# Minibinder mutants against an Asp23/Gls24 family protein

The target is an Asp23/Gls24 family envelope stress response protein from Microbacterium.

Target sequence: MSEEEAAELAARIEKDLLAEPGVSVVYPASGAGLLREAAANLLGSGDTGPRVAIRAGDPLRVDVALGLDQARPAGETARAVQRMIRQAAAGPVQIRITVAHLEVPPESSGG

Starting binder: PIAVVISDDPGTVIFFNPEQTRVLALVAMGRPLSRRQRRMWRLLQRHFEPETLRAAERVARRLAQ

The predicted pose of the binder on its target:
């Protein structure tokens, strides 16, 4: 898989993650994506790198870091994310999901 | 961070963040939780099924040796 193909896949997955029920935020995958030479991303942006980190290999590896809401159990959300990523990758893929944040149940906001 | 396989097939691997991991480890060892940590534990219980949390505690216990 070329770098261009990986970037296109990452963008597609990011778009679909933002539309996925149960996913409230997609964070930079820097912690989970250290294997993508995080150094190259850290120096360039301070933004900690891509939201969907893809490592070419056998199998392909996809790392994401998510904020989850309470629309459904986090396990169900993770399964749905995994299925969506598997379909997008169209081949063998290892998927790693980091639960970066769990939203507190909604109540009168203003904390 | 700890990794837990949730799915039966093809397997879903979830990593917990450092604060979540610390709470899971404390619970697994039967250690007291601060007020903030008790809130995080309740949040984990609301988001995850009991079986998943038990698996996470088991992993956390192994790491604590």

All structures and binding effects here are computed predictions, not experimental measurements.

## The binder's second strand and second helix

Binder Ile14 rests against target Ala78, and binder Leu44 against target Leu102. Binder His47 hydrogen-bonds to the target backbone at Asp69 and Ala74. Is binding preserved with Ile14 to Phe, Leu44 to Tyr and His47 to Asn?

Prediction: No, it is greatly reduced, and the starting binder remains the template, the best design so far. No reliable bound structure emerges to explain the loss.

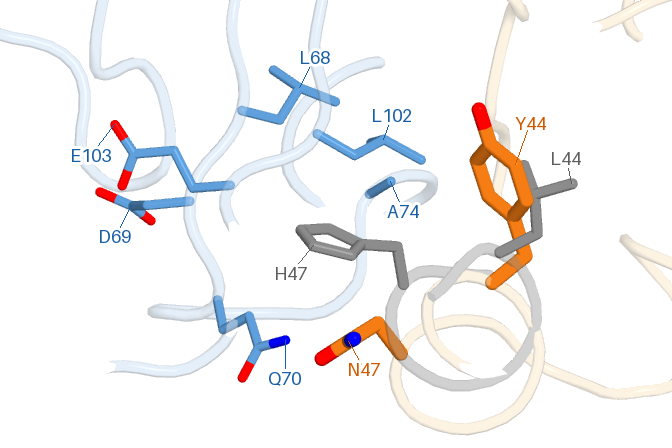
His47 to Asn and Leu44 to Tyr, overlaid on the earlier pose, with old side chains gray, new ones orange and target residues, including Asp69, Ala74 and Leu102, blue. Only one of the repeated predictions is pictured each time, with dashes for its possible hydrogen bonds; only those that persist from model to model count as bonds in the text.

Binder Leu43 and Leu44 both touch target Leu102, and the former also reaches target Val104. Could Leu43 to Phe with Leu44 to Ala weaken the interaction?

Prediction: Yes, it likely weakens it severely. The mutant's placement is uncertain, but this nonpolar patch may need leucine's particular shape.

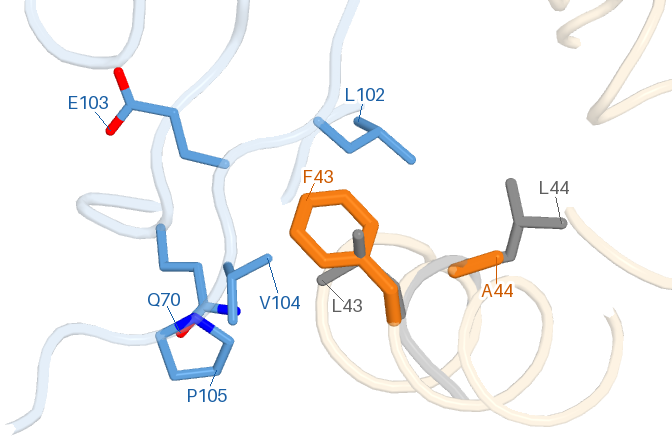
Leu43 to Phe and Leu44 to Ala, overlaid on the earlier pose near target Leu102 and Val104.

Binder Val13 and Phe15 pair with the target strand's backbone, and the phenyl ring lies on target Arg96 and Thr98. Do Val13 to Thr and Phe15 to Gly make the association less stable?

Prediction: No, it becomes far more stable, and this mutant is the new template. Gly15 keeps the backbone bonds to target Ile97 and Val99, while Thr13 pairs with target Ile95 as well as Ile97. Removing the ring may let the strands settle together, though neither mutation is tested alone.

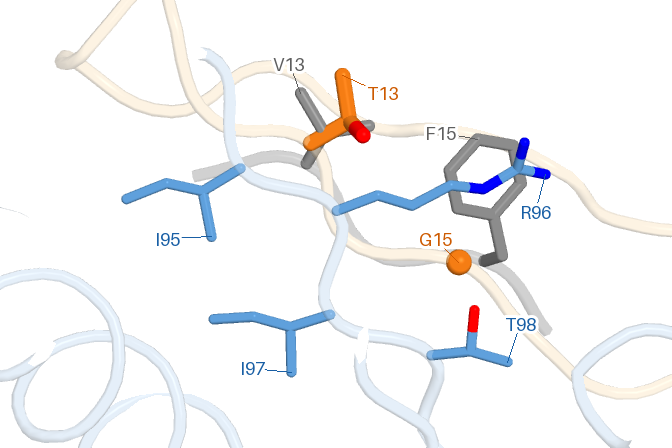
Val13 to Thr and Phe15 to Gly along target Ile95 through Thr98.

Binder Ile2 grazes target Arg96, binder Pro18 meets target Gly33 through Leu35, and binder Leu43 touches target Leu102. Do Ile2 to Asp, Pro18 to Met and Leu43 to Asn give a stronger binder than the template?

Prediction: No, a much weaker one. Asp2 and Met18 make no lasting contact, and Asn43 hydrogen-bonds to the backbone of target Leu102, probably a poor exchange for nonpolar packing.

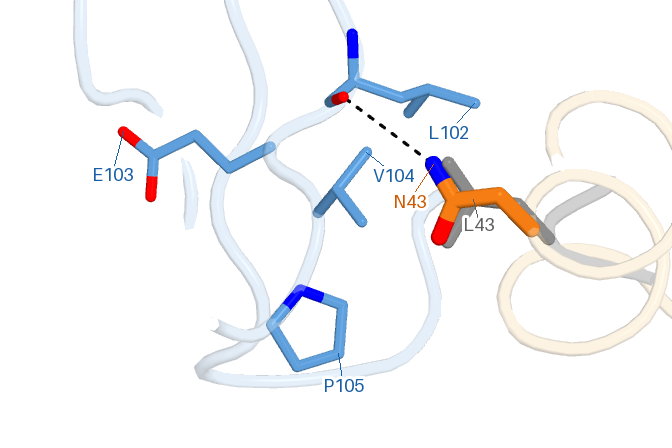
Leu43 to Asn beside target Leu102 through Pro105.

Binder Phe16 skims target Thr98 and Val99, while binder Arg46 hydrogen-bonds to target Gln70. I'm deciding whether to order Phe16 to Ala with Arg46 to Met. Does it bind better or worse than the template?

Prediction: Worse; binding drops sharply. Met46 lies against target Pro105 instead, and binder Pro18 loses its packing. The missing hydrogen bond may matter, or Phe16 may support the binder's own fold.

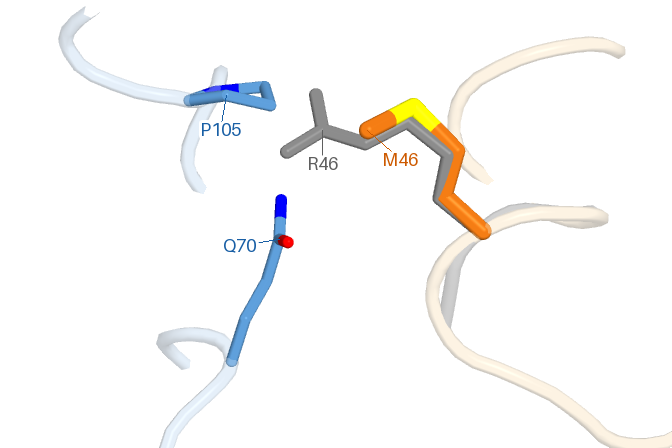
Arg46 to Met near target Gln70 and Pro105, with the old binder overlaid on the new pose.

## The binder's loops and strand pairing

Binder Ile2 brushes target Arg96, and Gly11, in the binder loop before the second strand, shares a backbone bond with target Ile95. Do Ile2 to His and Gly11 to Phe make a weaker binder?

Prediction: Yes, weaker. His2 has no stable partner and Phe11 keeps the backbone bond, so the contacts explain little.

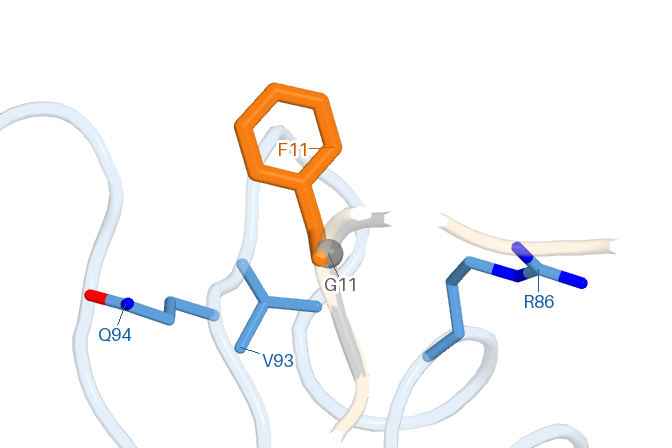
Gly11 to Phe near target Arg86, Val93 and Gln94.

In that loop, binder Asp9 hydrogen-bonds to target Gln82 and forms a salt bridge with target Arg86. Is binding preserved with Asp9 to Glu plus Gly11 to Glu, opposite target Ile95?

Prediction: No, it's reduced. The salt bridge and backbone pairing survive, but Glu9 misses target Gln82. Both mutants that replace Gly11 lose ground, suggesting that this loop benefits from glycine's backbone freedom.

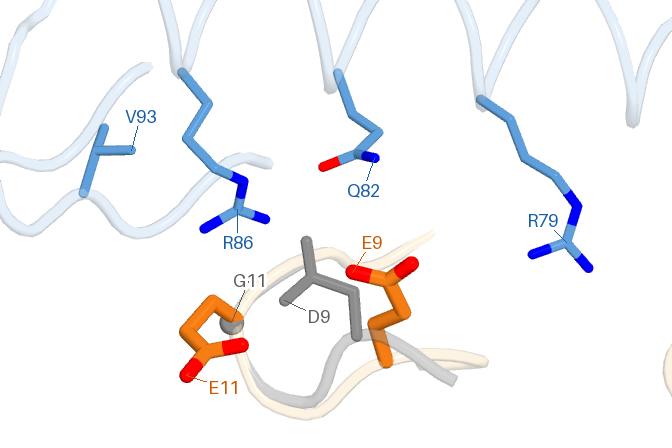
Asp9 to Glu and Gly11 to Glu near target Gln82, Arg86 and Val93.

Binder Gly15 pairs with target Ile97 and Val99, while binder loop residue Phe48 covers target Ala74 and Gly75. Could Gly15 to Leu with Phe48 to Trp weaken the interaction?

Prediction: Yes, it likely does. Trp48 additionally reaches target Ala78 and Val99, but binder Ile14 and Gln20 lose their respective contacts there. Leu15 lies on target Arg96 and Thr98 as phenylalanine did, again hinting that bulk at this position is unhelpful.

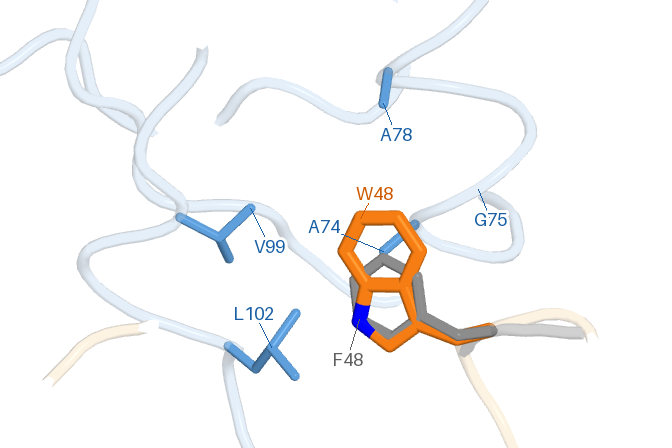
Phe48 to Trp among target Ala74, Gly75, Ala78 and Val99.

## Around the target's Leu102 loop and nearby helix

Binder Leu43 leans on target Leu102, and binder Arg46 bonds to target Gln70. Do Leu43 to Ala and Arg46 to Lys make the association less stable?

Prediction: Yes, it becomes less stable. Ala43 only skims target Leu102 through Pro105, and Lys46 grazes target Pro73. Both side chains may be too short to maintain the old contacts.

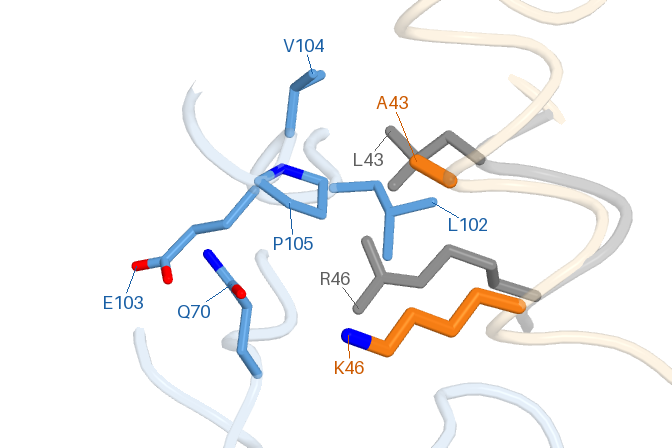
Leu43 to Ala and Arg46 to Lys near target Gln70 and Leu102.

Binder Thr13 pairs with target Ile95 and Ile97, binder Asn17 bonds to the backbone of target Ala100, and binder Leu43 meets target Leu102. Is the mutant with Thr13 to Trp, Asn17 to Met and Leu43 to Trp stronger than the template?

Prediction: No, far weaker. Without a dependable model of the complex, crowding by the tryptophans and loss of the asparagine's hydrogen bond are only possible causes.

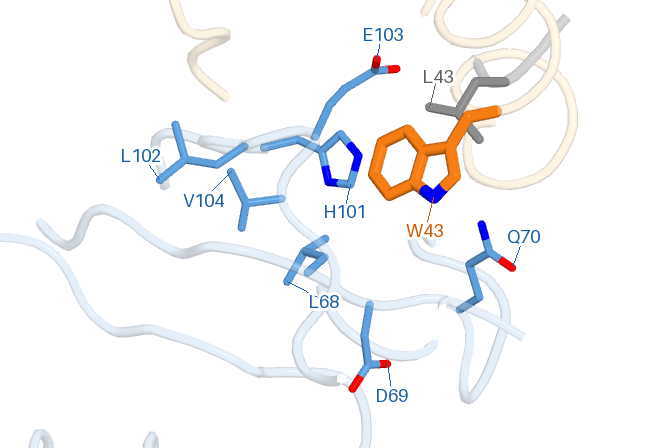
Leu43 to Trp near target Asp69, Gln70 and Leu102.

Binder Ile2 lightly touches target Arg96, and binder Asp9 engages target Gln82 and Arg86. If I order Ile2 to Asn with Asp9 to Tyr, does it bind better or worse?

Prediction: Neither, it's about the same, and the template stays. Asn2 makes no persistent contact. Tyr9 hydrogen-bonds to target Arg79 and lies against it and target Gln82, perhaps offsetting the lost salt bridge.

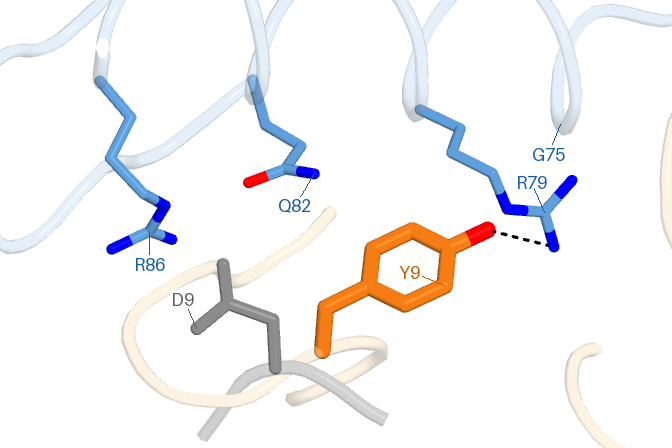
Asp9 to Tyr beside target Arg79, Gln82 and Arg86.

Binder Val4 has no regular target partner, and binder Asn17 bonds to target Ala100. Binder His47 bonds to target Ala74 and Gly75 and touches target Leu102. Do Val4 to Tyr, Asn17 to Leu and His47 to Trp make a weaker binder?

Prediction: Yes, much weaker. Tyr4 reaches target Arg96, Leu17 rests on target Ala100, and Trp47 spreads onto target Asp69 and Gln70. The side-chain hydrogen bonds from binder positions 17 and 47 disappear, and added packing apparently cannot replace them.

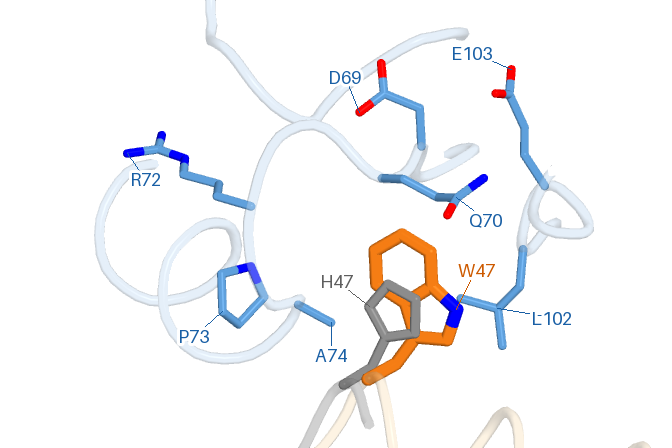
His47 to Trp among target Asp69, Gln70, Ala74 and Leu102.

Binder Glu19 grazes target Leu35. Binder Leu43 sits against target Leu102, which binder Leu44 only brushes. Is binding preserved with Glu19 to Val, Leu43 to His and Leu44 to Phe?

Prediction: No, it falls steeply. The binder cannot be placed with confidence, though a polar histidine plausibly suits target Leu102 less than leucine does.

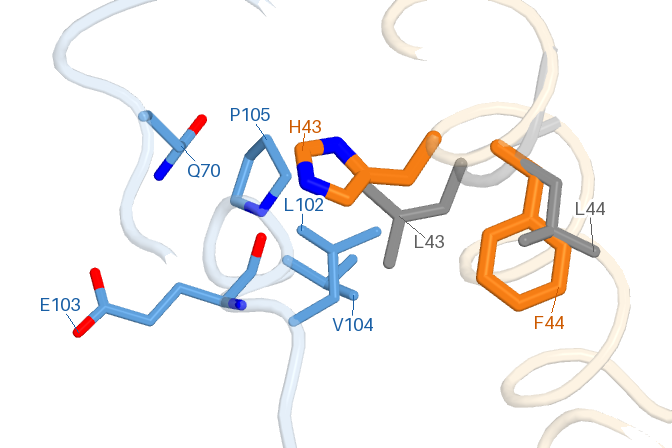
Leu43 to His and Leu44 to Phe near target Leu102 and Val104.

Binder Thr12 contacts target Gln82, Arg86 and Ile95. Binder Thr13 pairs with the target strand, and binder His47 holds target Ala74 and Gly75. Could Thr12 to Gln, Thr13 to Tyr and His47 to Leu weaken the interaction?

Prediction: Yes, it likely weakens it greatly. The new contacts are uncertain, but leucine cannot supply histidine's side-chain hydrogen bond, which may contribute.

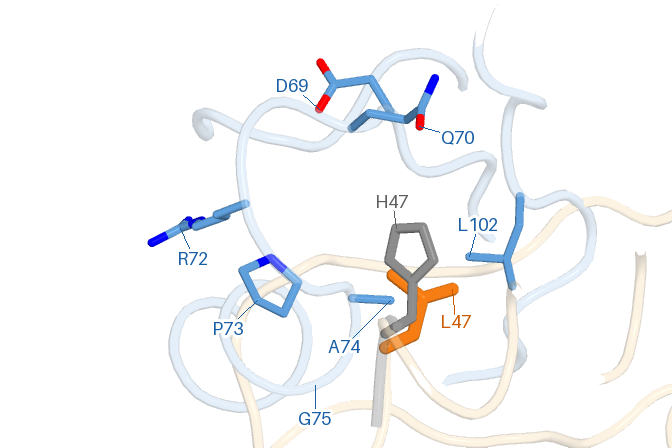
His47 to Leu, overlaid on the earlier pose near target Ala74, Gly75 and Leu102.

## Along the target's strand and its flanks

Binder Pro18 touches target Gly33 through Leu35, binder Gln20 bonds to the backbone of target Val99, and binder Leu43 meets target Leu102. Do Pro18 to Thr, Gln20 to Val and Leu43 to Met make the association less stable?

Prediction: Yes, far less stable. No trustworthy bound arrangement emerges, so the cause remains open.

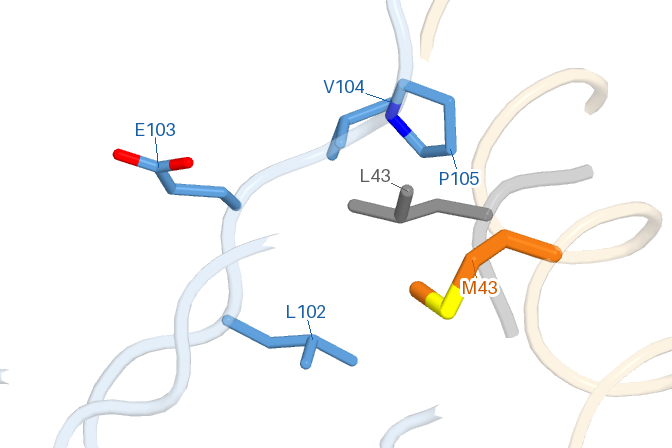
Leu43 to Met beside target Leu102 through Pro105.

Binder Asn17 bonds to target Ala100, and binder Phe48 covers target Ala74 and Gly75. Is Asn17 to Ser with Phe48 to Met stronger than the template?

Prediction: No, much weaker. Ser17 merely grazes target Val99, while Met48 touches target Ala74 and Val99 but leaves Gly75. Serine may be too short for the hydrogen bond, and methionine lacks the ring's flat face.

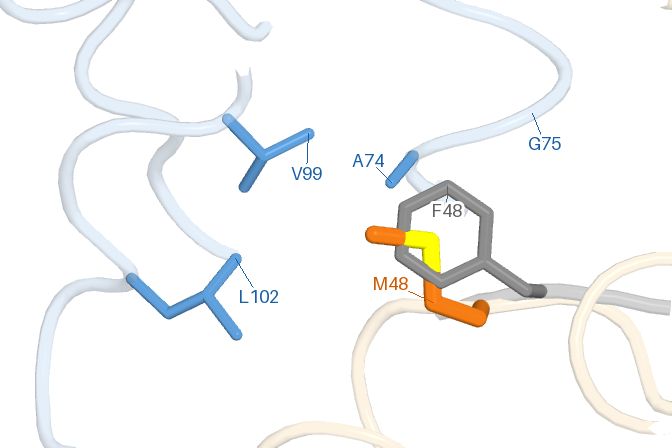
Phe48 to Met near target Ala74, Gly75 and Val99.

Binder Asp9 engages target Gln82 and Arg86, while binder Asn17 and Leu43 meet target Ala100 and Leu102, respectively. I'm considering Asp9 to Thr, Asn17 to Ile and Leu43 to Tyr. Does this mutant bind better or worse?

Prediction: Worse; binding drops heavily. Its position on the target is unresolved, but it gives up both a negative charge and a hydrogen-bonding amide, either of which could matter.

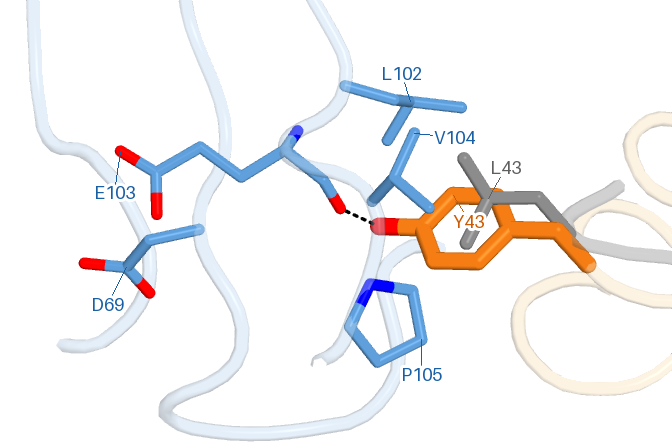
Leu43 to Tyr near target Asp69, Leu102 and Val104.

Binder Ile2 skims target Arg96, binder Ile14 rests on target Ala78, and binder Gln20 bonds to target Val99. Do Ile2 to Val, Ile14 to Leu and Gln20 to Ile make a weaker binder?

Prediction: No, a stronger one, which becomes the template. Val2 and Ile20 make little or no contact, but Leu14 now nestles against target Ile97 and Val99. Target Val99 also gains packing from binder Phe16 and a backbone bond with binder Asn17. A closer fit between the strands probably outweighs the lost glutamine bond.

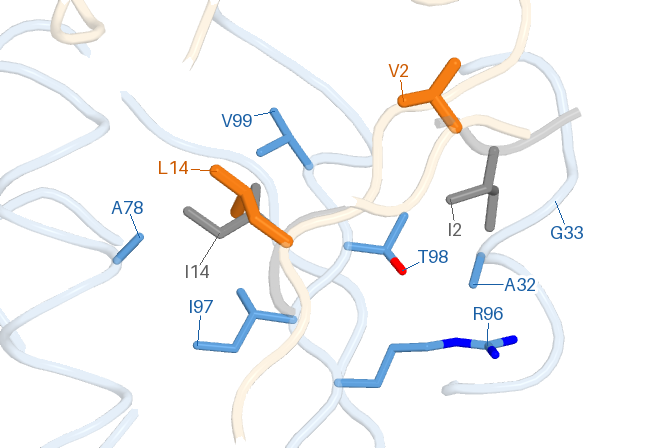
Ile14 to Leu and Ile2 to Val near target Ala78, Arg96, Ile97 and Val99.

Binder Val4, on the first strand, has no lasting target contact, and binder loop residue Ser7 just reaches target Arg79. Is binding preserved with Val4 to Arg and Ser7 to Phe?

Prediction: Preserved and improved, so both mutations are kept. Arg4 hydrogen-bonds to target Thr98 and the Ile97 backbone, and lies against target Arg96 despite their like charges. Phe7 covers Gly75, Ala78 and Arg79 on the target helix, where the small glycine and alanine likely leave room for a ring. Binder Asp8 and Thr12 gain hydrogen bonds to target Gln82. Either mutation could drive the improvement.

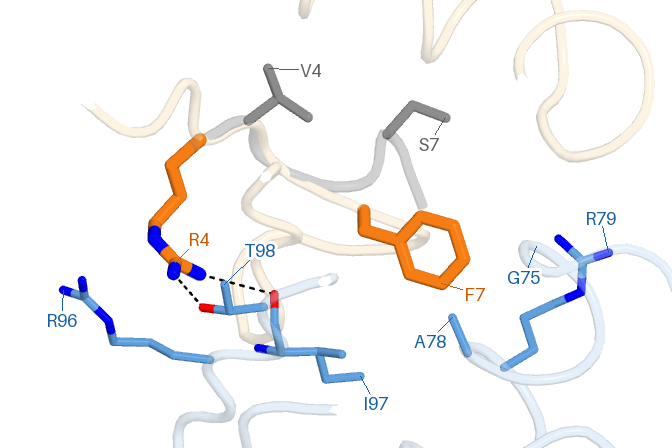
Ser7 to Phe and Val4 to Arg near target Gly75, Arg79, Arg96 and Thr98, with the old binder overlaid on the new pose.

## The whole interface

This last mutant is the best overall and is predicted to bind far better than the start. It carries Ile2 to Val, Val4 to Arg, Ser7 to Phe, Val13 to Thr, Ile14 to Leu, Phe15 to Gly and Gln20 to Ile.

Final binder: PVARVIFDDPGTTLGFNPEITRVLALVAMGRPLSRRQRRMWRLLQRHFEPETLRAAERVARRLAQ

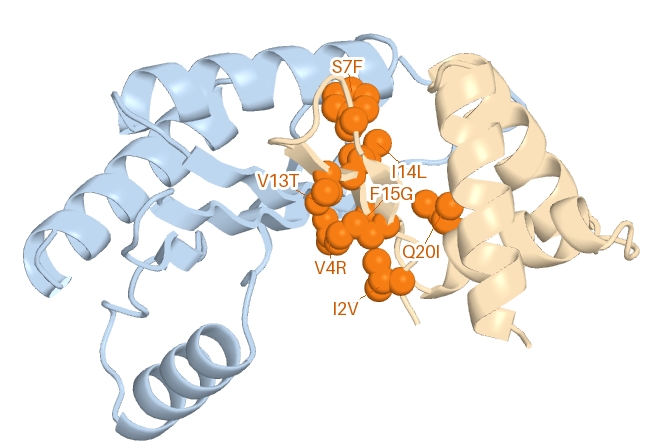
The final complex, with the target pale blue, the binder pale orange and side chains that differ from the start as orange spheres.

What does this target want from a binder?

The predictions favor backbone pairing with target Ile95, Ile97 and Val99 through binder Gly11, Thr13 and Gly15, with Leu14 adding nonpolar packing and Asn17 offering an amide to target Ala100. Binder Arg4 adds hydrogen bonds to the same target strand.

On the target helix, they favor aromatic binder residues at 7 and 48 over target Gly75, and binder His47 bonding to target Ala74. Polar binder side chains at 8, 9 and 12 suit target Gln82 and Arg86. Leucine is preferred at binder position 43, facing target Leu102 through Pro105.

The predictions argue against bulk at binder positions 11, 13 and 15, and against replacing Asn17, Leu43 or His47, since every mutant that does so fares worse. Because the mutations always come in groups, each single-position preference remains an inference.